# Reading a minibinder's interface with an ASCH domain

The surface this binder covers on its target, an ASCH domain-containing protein from Bacillales, is made largely of loops, with a few helix and strand residues alongside. It offers exposed backbone, several positive charges and a patch of histidine, isoleucine and leucine. All structures and binding outcomes here come from a prediction model, and none was measured in the lab.

Target sequence: MKKNYLEKGYDMLPHKTCSVDRLITLSQDIQRVLEGKKTSTRRHGRYADPGEIMILRGKKFEIYKVYRQALRELTEEQAQSEGFANLNEYKDYILSIHPGLTWNPEAKVWVHEFRPLEE

Starting binder, 91 residues: QSRIERRKFFDLIREYGPGPAYDVLYFAFNSIGLTTEQVENLTVLELKKSPELVSAGMKAIAGRLEANKDIDAQTRRSFEYWYDFIKALGQ

Co-folded model of the target and the binder:
Amino acid sequence: MKKNYLEKGYDMLPHKTCSVDRLITLSQDIQRVLEGKKTSTRRHGRYADPGEIMILRGKKFEIYKVYRQALRELTEEQAQSEGFANLNEYKDYILSIHPGLTWNPEAKVWVHEFRPLEE
Amino acid sequence: QSRIERRKFFDLIREYGPGPAYDVLYFAFNSIGLTTEQVENLTVLELKKSPELVSAGMKAIAGRLEANKDIDAQTRRSFEYWYDFIKALGQ
Repeated sequence: MKKNYLEKGYDMLPHKTCSVDRLITLSQDIQRVLEGKKTSTRRHGRYADPGEIMILRGKKFEIYKVYRQALRELTEEQAQSEGFANLNEYKDYILSIHPGLTWNPEAKVWVHEFRPLEE
Repeated sequence: QSRIERRKFFDLIREYGPGPAYDVLYFAFNSIGLTTEQVENLTVLELKKSPELVSAGMKAIAGRLEANKDIDAQTRRSFEYWYDFIKALGQ
């Protein structure tokens, strides 16, 4: 339950490595969010806590879930929430923007899930 | 000096310039086989003593800059700072 890591947690969570305003910066990623195709993003560091507001081109999104997972735990549905048709397409995209790097299934990332605030 | 060399490298990045350089270097070290625990506990001294890690970090930053030529100036300065920091450690 999310509440347990937050209640124990602000003194025991690793410090954020950046801020919510830097969570998504590539134009193609922002466009996927604005089109409603992307509702999550993954970073090696933690950029936000639940309740923080991300603003993309003037539109507001609430970060509502933050958790850690190993890359081997990624599902097809999670790749779709990143804005890709399937896991292979997501993986290929990530490697295309990080030339020379390879996919380590045991690597852990921070997942940030978000939803639009404007109705 | 010896206090800085005992510091965890990723704690240093967080304190002095958090941002995408943290993610790029973290991914680079995972990519060559370090576990998340090994990355998070990597000391400056261990990085300094490892030509493989120095090379991996420099190549990852250079590759990110080459792949994304339209990155903002703040992010570019951060990448260049940590590239130079790692290069100096390896000399």

The binder's helix 3 lies across the target's T17, H44 and L101. Helix 4 reaches target R68 and K108, helix 6 meets the loop around target P99, and helix 7 touches target R22. Each mutant is made from, and compared with, the template, meaning the best design so far. Edits always refer to the binder.

## 1. What does A28K do?

Result: Computed binding goes down sharply. In helix 3, the binder's A28 rests against target L101, but with lysine there the binder has no reliable placement. A long, charged side chain probably fits poorly against that leucine.

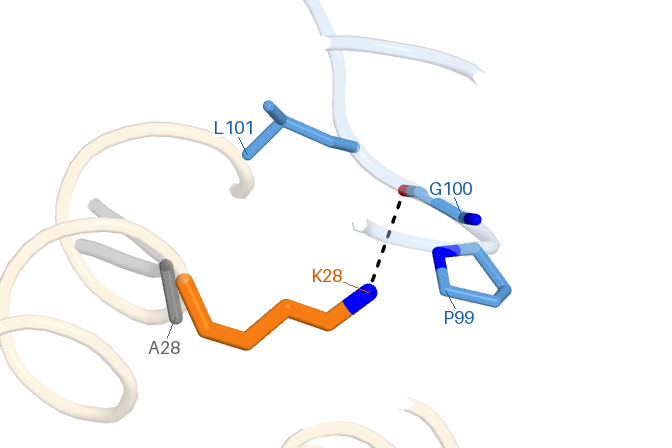
A28K near target P99, G100 and L101, with the old side chain gray, the new one orange and target residues blue. These views use one predicted model apiece and draw its polar contacts as dashes; the description keeps to bonds found in a majority of the models.

## 2. How does F27W + N30F + D72K fare?

Result: The combination is predicted to be very harmful. In the template, F27 nestles among target H44, I94, H98 and L101, N30 meets target N104 and A107, and D72 forms a salt bridge with target R22. The mutant's position is uncertain. Extra bulk on helix 3 or a positive charge facing arginine could be responsible.

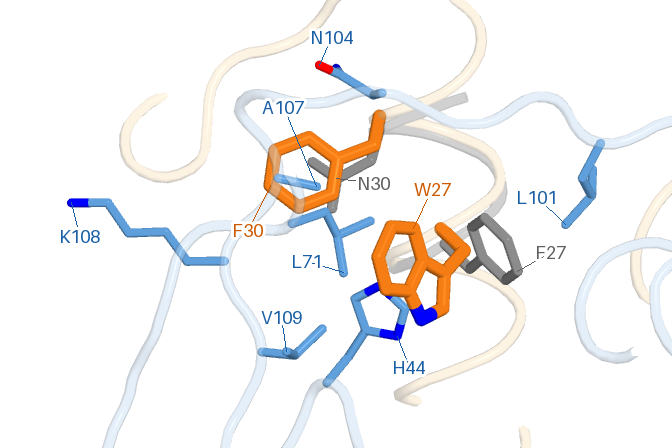
F27W and N30F laid onto the template's pose, near target H44, L101, N104 and A107.

## 3. What happens with R64Y?

Result: Computed binding goes up, and this mutant becomes the template. The arginine in helix 6 only grazes target L26, I97 and H98, whereas tyrosine settles against that histidine. An aromatic ring plausibly gives it a firmer partner than a flexible, charged chain does.

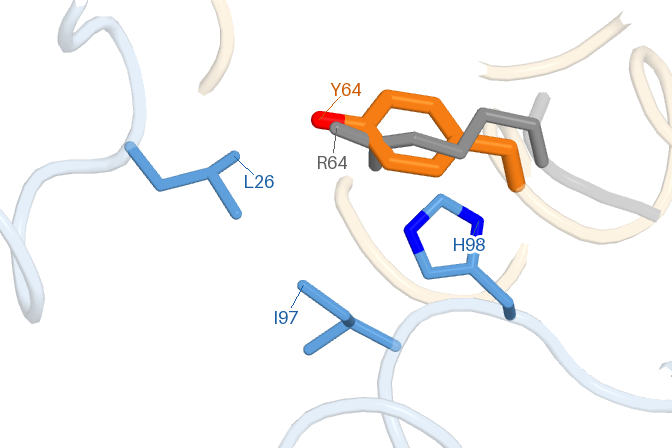
R64Y beside target L26, I97 and H98.

## 4. What comes of T36S + S55E + T75E?

Result: The set is predicted to be helpful, and all three edits carry forward. Binder S36 keeps the hydrogen bond to the backbone of target K108, and position 55 makes no lasting contact either way. Binder E75 turns a hydrogen bond with target R22 into a salt bridge and also bonds to target T25, while binder P18 and G19 give up contacts. The new charge pair is a plausible cause, though this mutant does not isolate it.

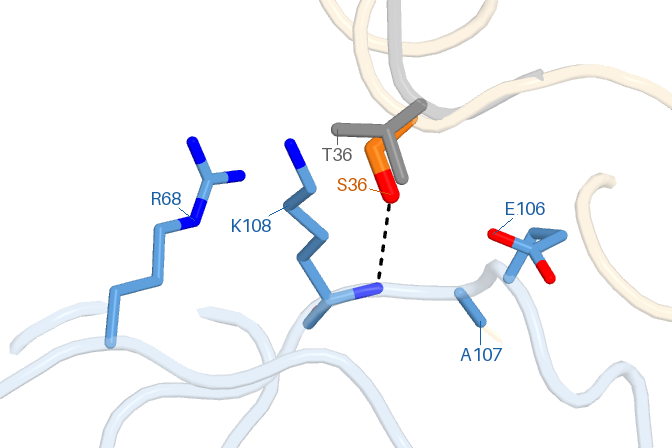
T36S with target R68, A107 and K108.

## 5. Does R14Q + V24R + E75T change anything?

Result: Computed binding goes down steeply. Binder Q14 stays against target H15 and T17, and R24 reaches target H98. However, T75 cannot keep the salt bridge to target R22, and binder A28 parts from target L101. Either loss may contribute.

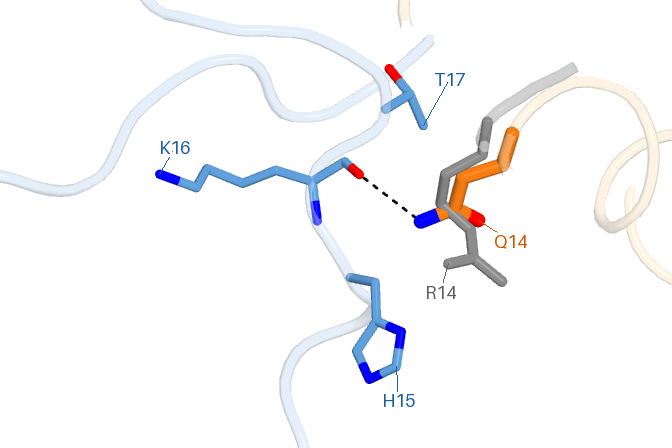
R14Q alongside target H15, K16 and T17.

## 6. What is the effect of S36D + D70A?

Result: This pair is predicted to be very harmful, and no dependable complex emerges. The template's S36 hydrogen-bonds to the backbone of target K108, and its D70 to target S27. Aspartate cannot donate a hydrogen bond as serine can, and alanine has no polar side chain, so both edits are suspects.

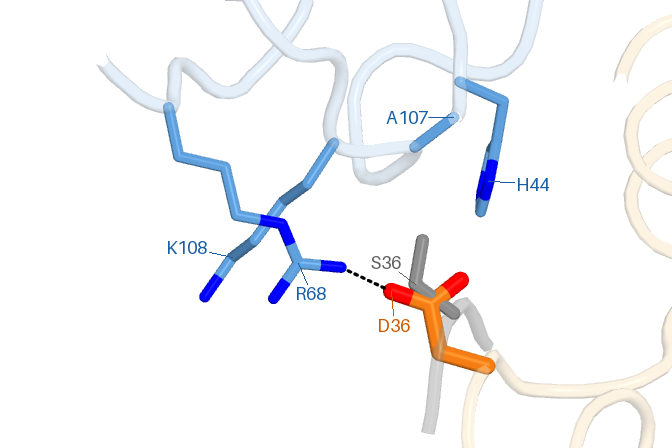
S36D near target H44, R68 and K108.

## 7. How about Y22L + Y64M + N68E?

Result: Computed binding falls a long way, leaving the binder's placement unclear. The edits remove the rings that lie against target T17, G45 and H98, plus an amide that bonds to the backbone of target I97. Their separate costs cannot be told apart.

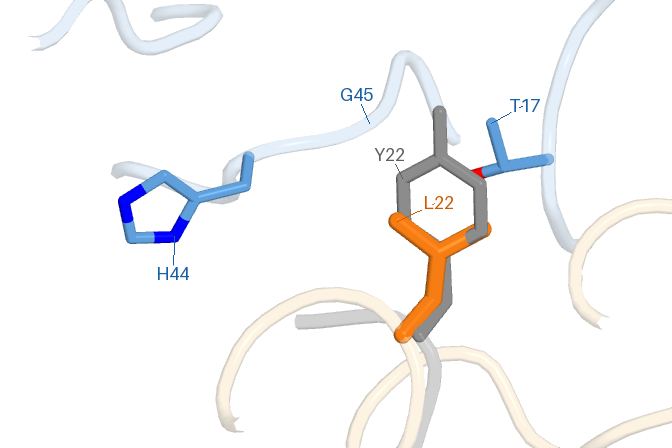
Y22L overlaid on the template's pose, by target T17, H44 and G45.

## 8. Where does Y26A + E75T lead?

Result: Together the edits are predicted to be harmless, with no clear gain, so the template stays. Binder A26 still touches target H44 but lacks the tyrosine's hydrogen bond to target R68, and T75 gives up the salt bridge to target R22. Binder N30 gains a hydrogen bond to target H44, which may offset these losses.

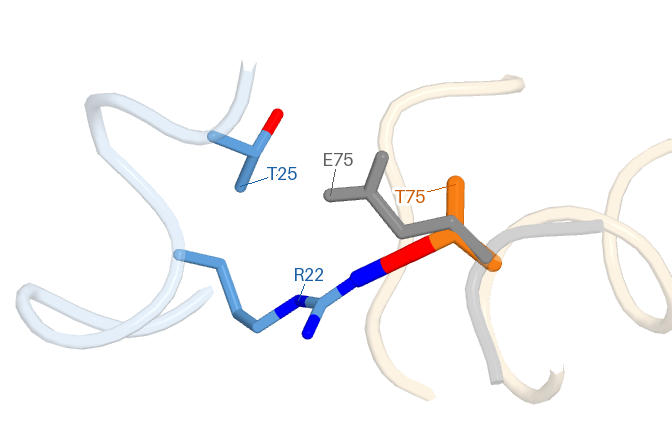
E75T facing target R22 and T25.

## 9. What does F27A + A60L do?

Result: Computed binding holds about level, and the template is unchanged. Binder A27 only brushes the patch that phenylalanine filled, and binder A28 and S31 lose contacts too. Meanwhile L60 extends from helix 6 to target H98, G100 and L101, perhaps supplying the missing nonpolar contact from another direction.

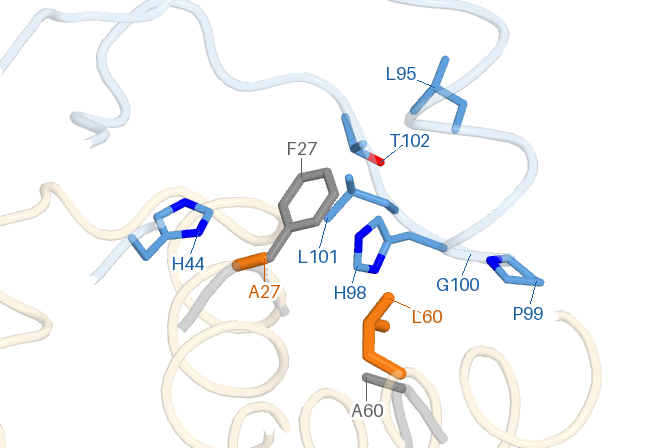
F27A and A60L around target H44, H98, G100 and L101.

## 10. How does E75T fare alone?

Result: By itself, the edit is predicted to be very harmful. Without the glutamate that engages target R22 and T25, the model cannot place the binder with confidence. This suggests that the charge pair matters, and that Y26A compensates for its loss in mutant 8.

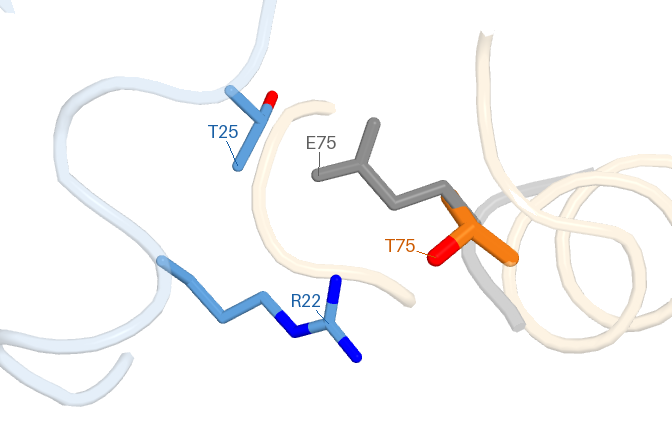
E75T laid onto the template's pose, next to target R22 and T25.

## 11. What happens with Y26L?

Result: Computed binding goes down heavily, with no trustworthy bound arrangement. The binder's Y26 leans on target H44 and hydrogen-bonds to target R68. Losing that bond is an incomplete explanation, since alanine loses it too in mutant 8. Leucine's branched shape may sit badly where a flat ring or a methyl group fits.

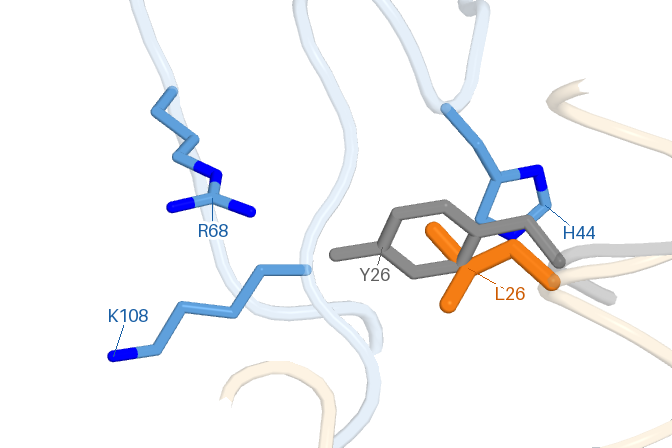
Y26L overlaid on the template's pose, with target H44, R68 and K108.

## 12. What comes of G19A + S31D + G63S?

Result: These edits are predicted to be very harmful, and the binding geometry becomes uncertain. The template's S31 hydrogen-bonds to both the backbone and side chain of target T102. Aspartate would remove its hydroxyl and put a charge near target L101. Both glycines also lie close to the target, so crowding there is another possibility.

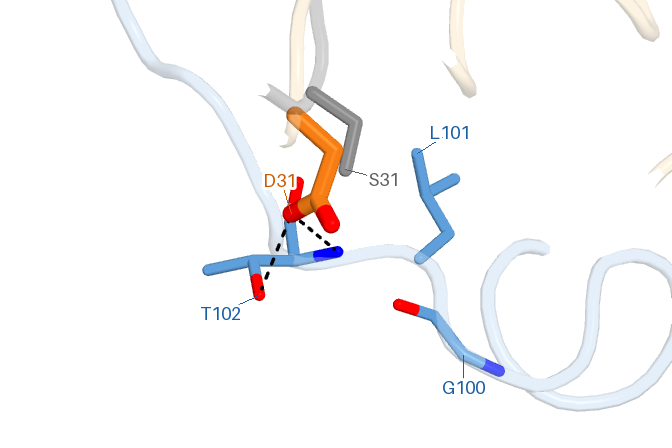
S31D beside target G100, L101 and T102.

## 13. What is the effect of P18D + Y26A?

Result: Computed binding goes up, and both edits join the template. As in mutant 8, binder A26 stays against target H44 while binder N30 gains a hydrogen bond to it, suggesting that the smaller residue makes room. Binder D18 loses the proline's contact with target C18, but neighbouring G19 regains a backbone hydrogen bond to target Y47. Either edit may contribute.

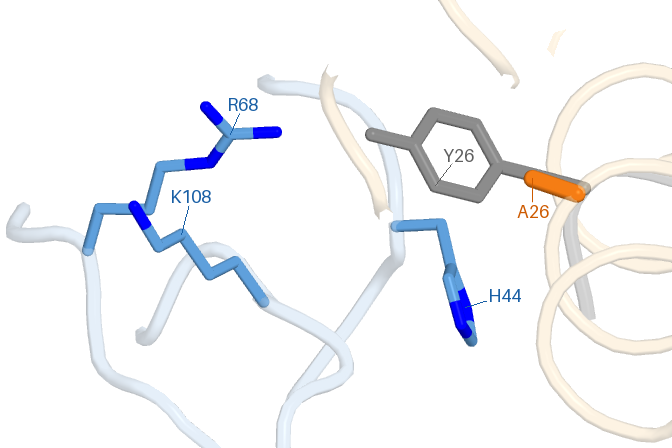
Y26A near target H44, R68 and K108.

## 14. How about R14T + F27T + N68Y?

Result: A large drop in computed binding follows. Binder T14 retains only target T17, T27 bonds to target H44 but no longer reaches I94, and Y68 loses the hydrogen bond to target I97. Binder A28 and S31 also loosen their hold on target L101 and T102. The damage may be cumulative.

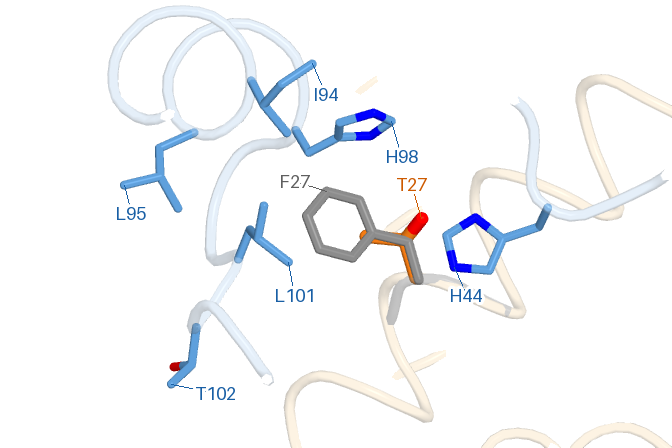
F27T among target H44, I94, H98 and L101.

## 15. Does R14Q + F27Y change anything?

Result: The pair is predicted to be harmless, though it does not replace the template. Binder Y27 meets the same target residues as phenylalanine, and Q14 hydrogen-bonds to the backbone of target K16. That makes R14Q a less likely culprit in mutant 5.

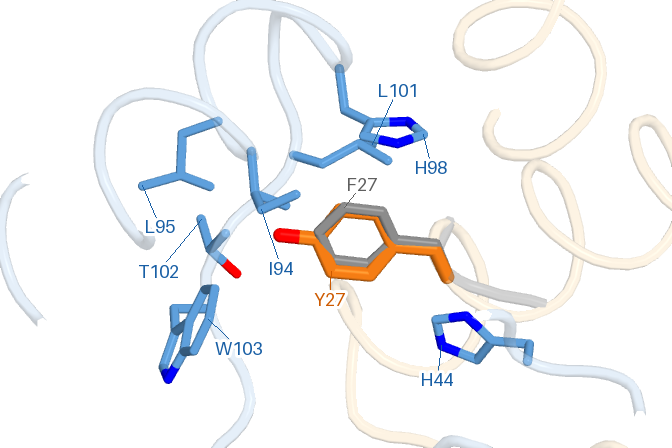
F27Y with target H44, I94, H98, L101 and W103.

## 16. What does F27M do?

Result: Computed binding hardly moves, and the template keeps F27. Methionine reaches the same target H44, I94, H98 and L101, so a sizeable nonpolar side chain seems sufficient even without a ring.

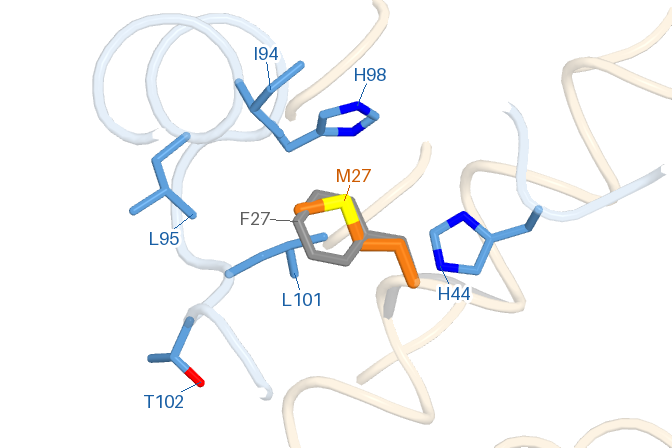
F27M amid target H44, I94, H98 and L101.

## The best design

Mutant 13 ranks highest, with predicted binding far better than that of the starting binder. It carries P18D + Y26A + T36S + S55E + R64Y + T75E.

Final sequence: QSRIERRKFFDLIREYGDGPAYDVLAFAFNSIGLTSEQVENLTVLELKKSPELVEAGMKAIAGYLEANKDIDAQERRSFEYWYDFIKALGQ

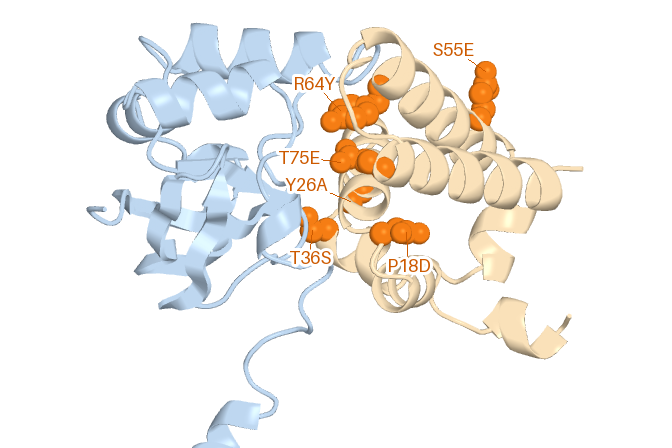
The whole final complex, with the target pale blue, the binder pale orange and side chains that differ from the start as orange spheres.

## What this target wants from a binder

The predictions favor nonpolar contact around target H98 and L101. On the binder, that means phenylalanine, methionine or tyrosine at 27, alanine rather than lysine at 28, and tyrosine at 64. Alanine at 27 is tolerated when accompanied by leucine at 60. Beside target H44, alanine at binder position 26 looks favorable, although it is only tested with other edits. Tyrosine also serves there, while leucine fares badly.

Among polar contacts, the clearest predicted preference is glutamate at binder position 75, facing target R22. The modelled interface also pairs binder D23, E40 and D72 with target R43, R68 and R22, and uses small hydroxyl side chains at 31 and 36 to reach target T102 and K108. None of those binder positions is tested alone.

The predictions argue most directly against A28K, Y26L and a lone E75T. More tentatively, because the evidence comes from combined edits, they discourage aspartate at 31 or 36, a positive charge at 72, added bulk at both 27 and 30, and losing the hydrogen bonds made by binder N68 and D70.